Interviewer: The binder covers a patch of strands, loops and short helices on a bacterial YbaK/aminoacyl-tRNA synthetase-associated domain-containing protein.

The target is: MNPYEKIIELLKSNKVWFEKLEHEPVYTSEQAAAVRGMDLESGAKALLFKADNDFVLVVLGGHKKVDWKKLKTHLGVKKIRMATPEEVVEQMGVEVGACYPFGNVANLRTLADKSLAEPKIISCNPGRHDVSIKFKFSDFQKLVQPEVVSVT

The starting minibinder is: QEEEEEESEENKEIVREYERRFRNGEISREFFIRVLRQRLREVESMEGESLEEFLRETIREYENQ

The two are predicted to dock like this:
């Protein structure tokens, strides 16, 4: 199963509410918010980092930017960089720019920025640029068990 | 500020490595530009502006070839 299919199966097998929307491909948080008809802050974007020798997925609201210093401090690492496109494919099974927030599907340590807890309903691209899903942040927390931290 | 510059230079070197691979015929122009655009979208989600401009200039250089 590809990551998209794994995410949908995860949601179905755990019987959590979600909605699926098919749309034109989107590549930015602003484009995604527009096509979904949702506020920018309820969109979840995912960035893959290499922190020293380990990969870490960071999930944040579409209106936020990652603070390098807060991220490094939380992780306790000396070196951090964004994963290369090849590393994204290797670690997450998706093309460049299609990272999904369900890090457990890729067996990745996952951090979620605290600001994502404010919307009750969040959305993301589930490993495809032309599909969005909506789900409860509380269900995301239960299924993914991210470390909820301030990294923006 | 020193740490941010070091990390930015490391990210630029990663881009230069992909540029070398393109120049050596190891990757296609399409793939290289996709790498640059993906990196740009990621940088736009991070604090800092010097890497963003570097990426935009590099994209412009290679899109028109």
């Amino acid at each position: 199963m590809n990551p998209y299919e794994k995410i949908i199966e995860l949601l179905k097998s755990n019987k959590v509410w979600f909605e699926k929307l098919e749309h034109e491909p989107v590549y930015t948080s602003e484009q995604a918010a527009a096509v979904r008809g949702m506020d920018l802050e309820s969109g979840a974007k995912a960035l893959l980092f290499k922190a020293d020798n380990d990969f870490v997925l960071v999930v944040l609201g579409g209106h936020k930017k990652v603070d390098w210093k807060k991220l490094k401090t939380h992780l306790g690492v000396k070196k951090i960089r964004m994963a290369t496109p090849e590393e994204v494919v290797e670690q997450m099974g998706v093309e460049v720019g299609a990272c999904y927030p369900f890090g457990n599907v890729a067996n990745l340590r996952t951090l979620a920025d605290k600001s994502l807890a404010e919307p009750k309903i969040i959305s993301c691209n589930p490993g495809r640029h032309d599909v969005s899903i909506k789900f409860k942040f509380s269900d995301f927390q239960k299924l993914v068990q991210p470390e909820v931290v301030s990294v923006t | 500020q020193e740490e941010e510059e070091e990390e930015s230079e490391e990210n630029k070197e990663i881009v230069r490595e992909y540029e070398r691979r393109f120049r050596n015929g190891e990757i296609s122009r399409e793939f290289f530009i996709r790498v640059l655009r993906q990196r740009l979208r990621e940088v736009e989600s991070m604090e800092g502006e010097s890497l963003e401009e570097f990426l935009r200039e590099t994209i412009r250089e290679y899109e028109n070839q």

How do they meet?

Designer: The binder's first helix lies along target K72, R81 and P85. Its second helix and the following loop cover target L47, F49, W68 and M82, a largely hydrophobic surface. All structures and binding effects here are computed, with a model's assessment standing in for measurement.

Interviewer: What does the first trial, M46L, do?

Designer: It is predicted to be neutral. Leucine rests against target F49, V66, W68 and M82 just as methionine does, so either hydrophobic side chain seems to fit. The starting design stays.

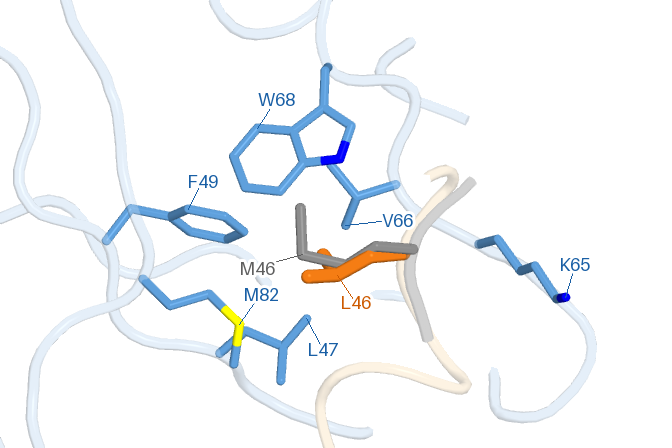
M46L near target F49, V66, W68 and M82, with the old side chain gray, the new one orange and target residues blue. Only one of the repeated predictions is pictured each time, with dashes for its possible hydrogen bonds; some don't hold up in repeat predictions, and the text doesn't count them.

Interviewer: And E3W, in the first helix?

Designer: Affinity is expected to stay about level. A salt bridge to target K72 gives way to packing against K72 and W68, perhaps an even trade. It isn't kept.

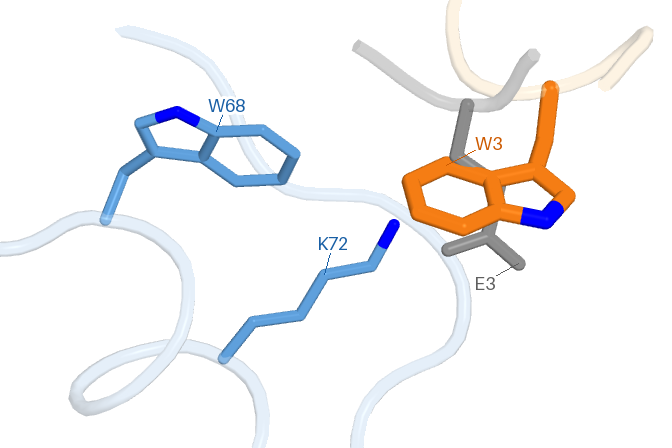
E3W beside target W68 and K72, with the old binder laid onto the new pose.

Interviewer: What about R41Q, in the second helix?

Designer: The predicted effect is negligible. Glutamine retains arginine's packing on target Y27, hydrogen-bonds to its backbone and touches T28, yet these additions bring no advantage. Arginine remains.

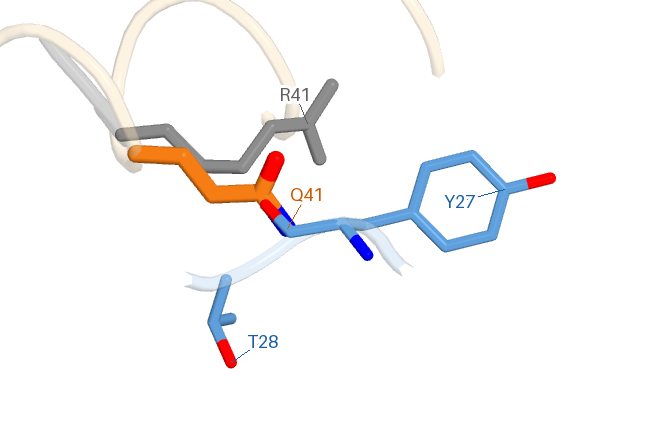
R41Q beside target Y27 and T28.

Interviewer: How does E47P fare in the loop?

Designer: It is predicted to improve binding. The glutamate sits close to target D67, negative against negative. Proline gives up a backbone hydrogen bond with target V66 but removes that repulsion and packs on W68, which binder E4 and E7 now also reach. Charge relief and a stiffer loop may both help. This becomes the best design so far.

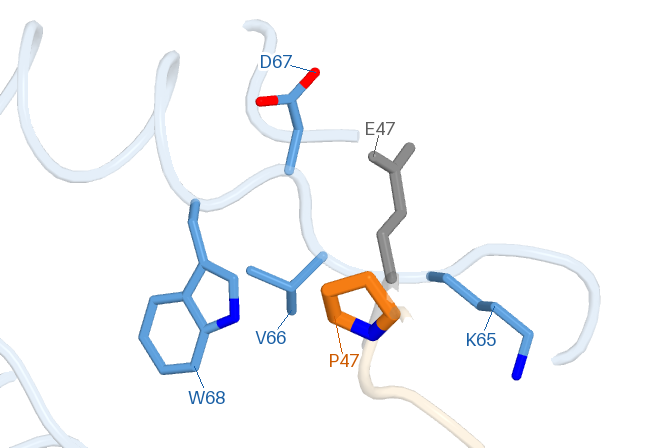
E47P with target V66, D67 and W68.

Interviewer: With that proline in place, what does M46L do?

Designer: Again it is predicted to be neutral. Leucine loses touch with target V66 but retains F49, W68, M82 and the backbone hydrogen bond to K65. Methionine stays.

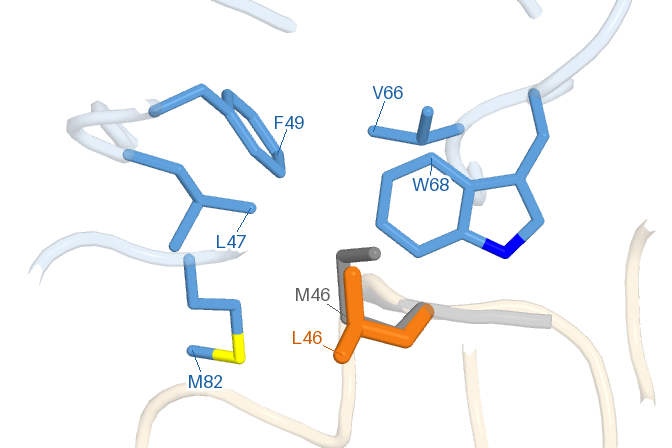
M46L among target F49, V66, W68 and M82.

Interviewer: And S45L, next door?

Designer: No real change in affinity is expected. Serine's hydrogen bond to target K45 is replaced by broader packing on target K45, L47, L60 and G62, while the backbone bond with V66 survives. The packing may offset the lost bond. It isn't adopted.

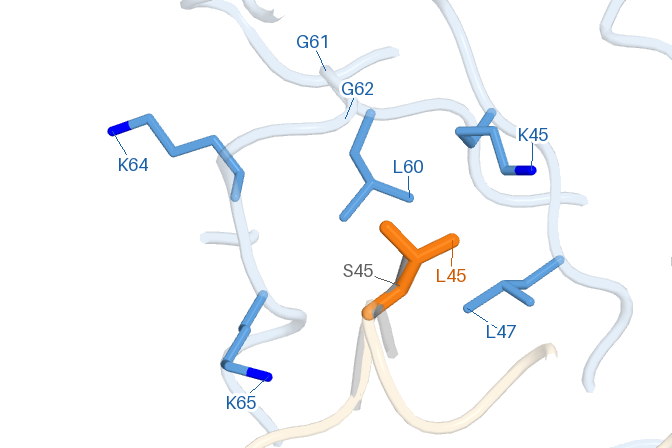
S45L near target K45, L47, L60 and G62.

Interviewer: R39K preserves the charge. What happens?

Designer: It is predicted to be deleterious. Arginine hydrogen-bonds to the backbone of target A83 and lies against P85. With lysine there is no reliable pose to inspect, but positive charge alone apparently cannot replace arginine's reach and flat, hydrogen-bonding tip.

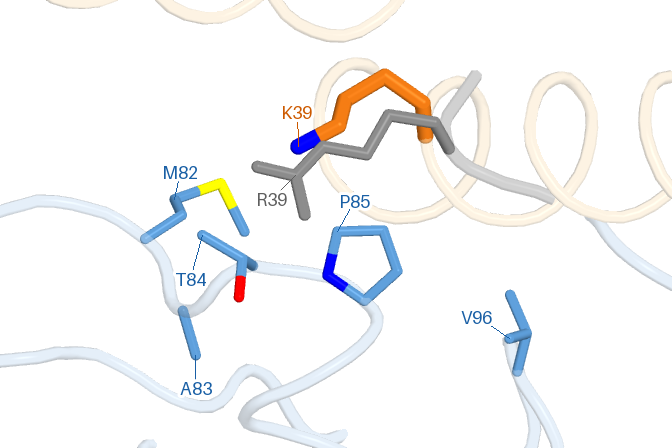
R39K with target M82, A83, P85 and V96.

Interviewer: What about reversing a charge with E42R?

Designer: That is expected to reduce affinity sharply. Glutamate fits against target L47 and G97, bonding to the G97 backbone. The arginine variant cannot be placed with confidence; a longer, positive side chain plausibly suits this spot poorly. Glutamate stays.

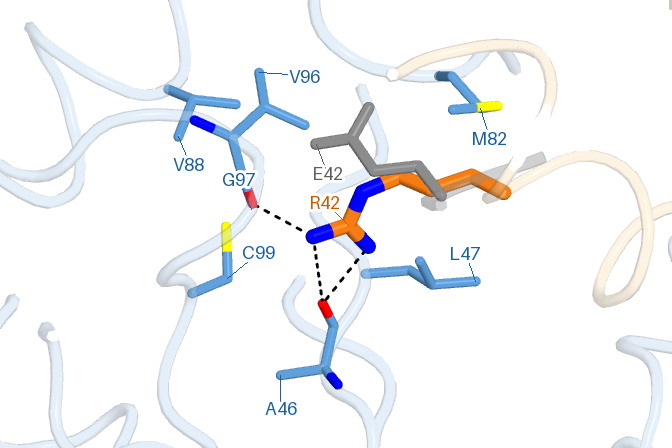
E42R near target L47, M82, V96 and G97.

Interviewer: And the same reversal at E44R?

Designer: It is about equal by the score. Glutamate packs on target T28 and hydrogen-bonds with S29 and K65, whereas arginine only grazes E30 and K65. New packing by binder N11, V35 and R39 might compensate. The swap is set aside.

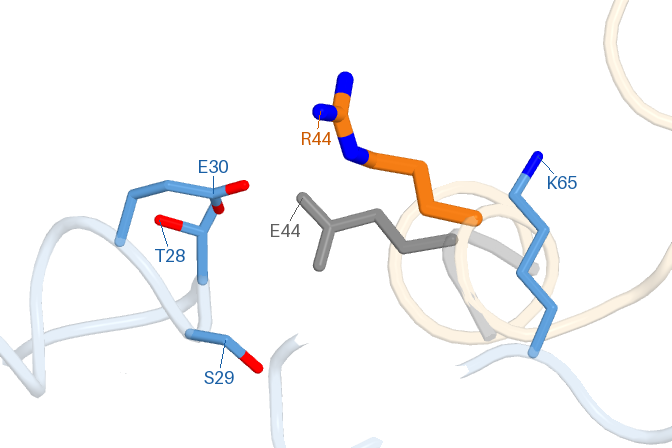
E44R near target T28, S29, E30 and K65.

Interviewer: What does R41L do?

Designer: The predicted effect is neutral. In the best design so far, arginine hydrogen-bonds to target V26 and N125 but sits near the like-charged R36. Leucine sheds both the bonds and the repulsion, retains packing on Y27 and T28, and adds G97. These may cancel, and arginine stays.

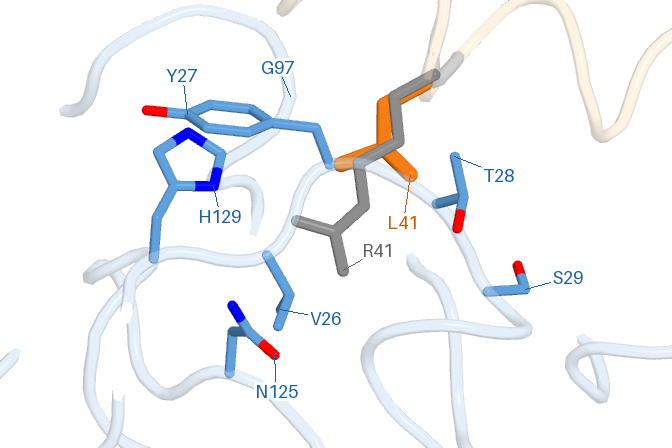
R41L near target Y27, T28, G97 and N125.

Interviewer: How about V43A?

Designer: It is predicted to be beneficial. Valine hardly reaches target M82, and alanine only brushes K65, so direct contacts don't explain it. Elsewhere, binder F31, V35 and Q38 gain packing on target V96, P85 and G97, while E42 loses its hold on G97. Alanine's preference for helices may contribute. It joins E47P in the best design so far.

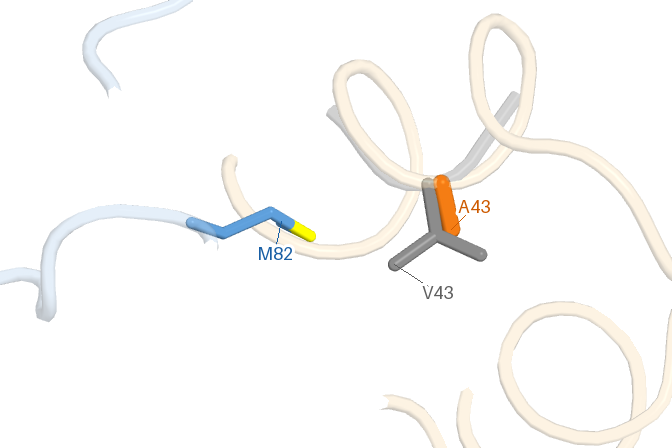
V43A beside target M82.

Interviewer: From there, what about R39L?

Designer: Binding is predicted to be roughly unchanged. Leucine loses the bond to target A83 and only skims M82, P85 and V96. A new salt bridge from binder E7 to target K72 and a bond from binder N11 to the target M82 backbone may make up for it. Arginine is retained.

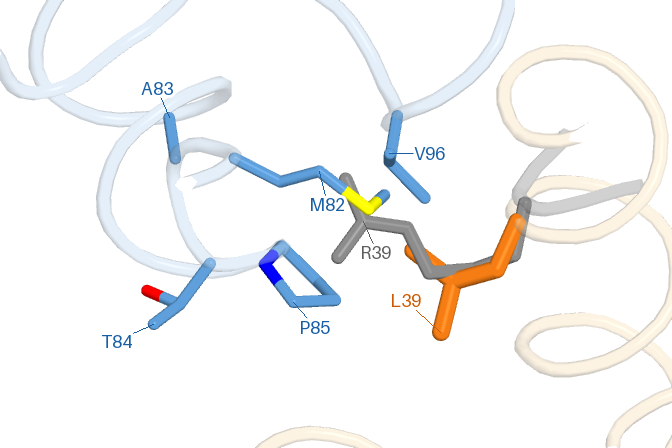
R39L near target M82, A83, P85 and V96.

Interviewer: And S45N?

Designer: It is predicted to impair binding severely, and no dependable pose emerges. Serine bonds to target K45 and V66 and touches L47. Since leucine was tolerated, size alone is an unlikely cause. Asparagine's polar amide may lack suitable partners in this partly hydrophobic recess.

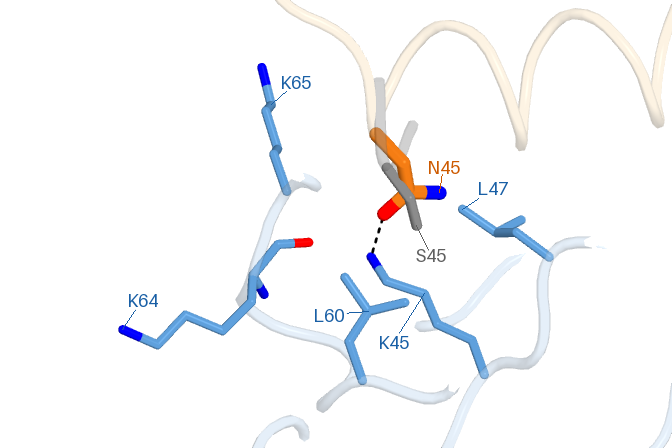
S45N near target K45, L47 and L60.

Interviewer: What does P47W do?

Designer: The predicted effect is negative. Tryptophan restores the backbone bond with target V66 and packs on V66 and D67, but loses proline's contact with W68. Like glutamate, it is inferior to proline, suggesting that loop shape or the W68 contact matters more than that bond. Proline stays.

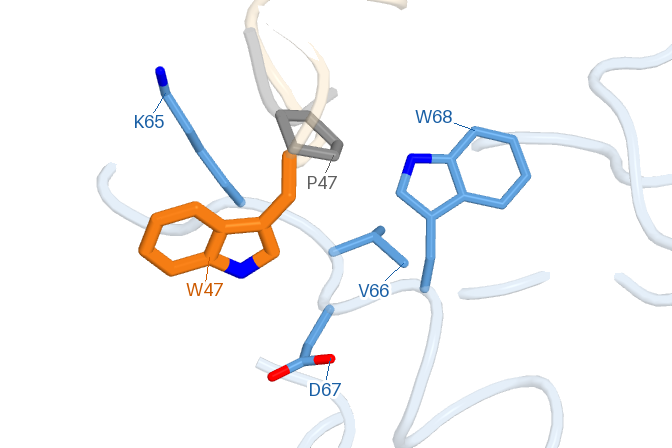
P47W with target V66, D67 and W68.

Interviewer: What about Q38G, within the second helix?

Designer: It is expected to enhance affinity greatly. Glutamine presses on target G97, while glycine makes only slight contact with V96 and G97. Binder E42 regains its bond to the G97 backbone, and binder M46 gains packing on target L47 and V66. Glycine usually destabilizes helices, but here removing the side chain may let the helix settle closer. It is carried forward with E47P and V43A.

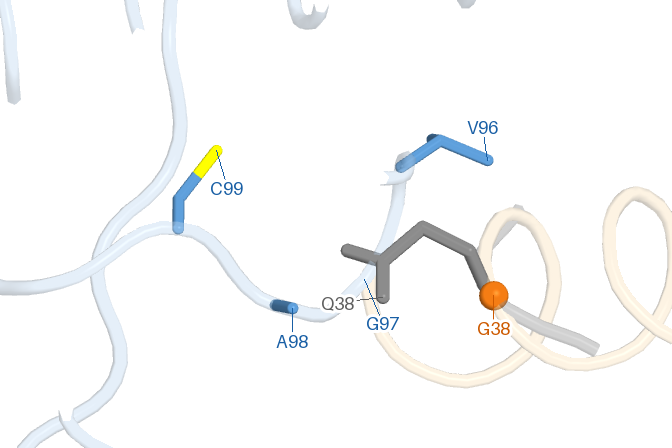
Q38G beside target V96 and G97.

Interviewer: How does R39L fare on that background?

Designer: Here it is inferior by the score. Leucine packs on target P85 and V96 but cannot bond to A83, and binder M46 loses contact with target V66. The same swap was neutral earlier, so arginine's bond may matter more beside glycine 38. Arginine stays.

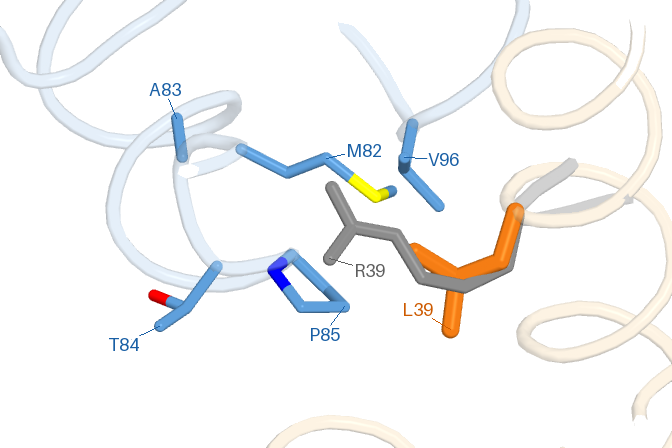
R39L with target A83, P85 and V96.

Interviewer: And E4Y?

Designer: It is predicted to be neutral. Both glutamate and tyrosine lie against target W68, and the aromatic ring offers no evident gain. It isn't kept.

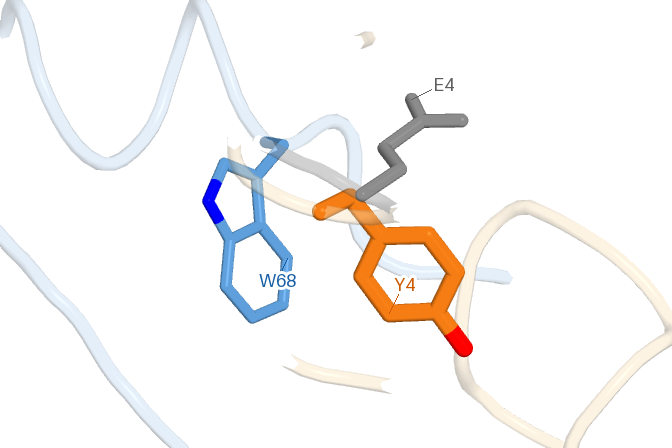
E4Y beside target W68.

Interviewer: Which design comes out best overall?

Designer: The one combining Q38G, V43A and E47P. It is far superior to the start by the score, with a confidently predicted interface.

Its sequence is: QEEEEEESEENKEIVREYERRFRNGEISREFFIRVLRGRLREAESMPGESLEEFLRETIREYENQ

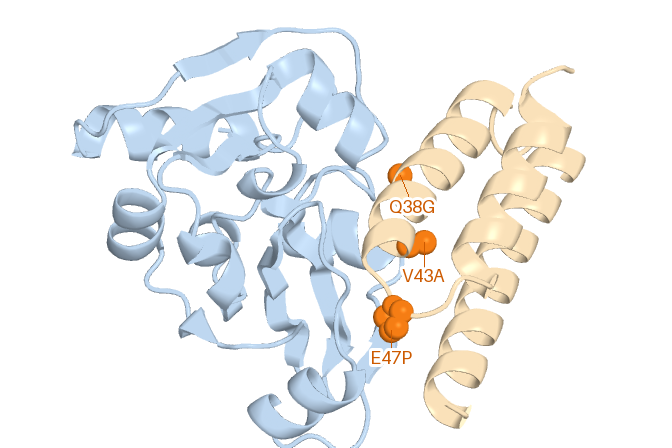
The whole final complex, with the target pale blue, the binder pale orange and side chains that differ from the start as orange spheres.

Interviewer: What does this target want from a binder?

Designer: The predictions favor an interface carried by the second helix and its loop. Binder position 46 suits methionine or leucine against target F49, W68 and M82, followed by proline at 47 against W68. They favor arginine at 39 for the target A83 backbone, glutamate at 42 for the G97 backbone, and serine, or leucine, at 45 beside target K45. Small residues do better at 38 and 43: glycine facing target V96 and G97, and alanine just off the surface.

Binder positions 3, 4, 41 and 44 tolerate the replacements tried. The predictions disfavor lysine at 39, leucine there once 38 is glycine, glutamate or tryptophan at 47, and especially arginine at 42 and asparagine at 45.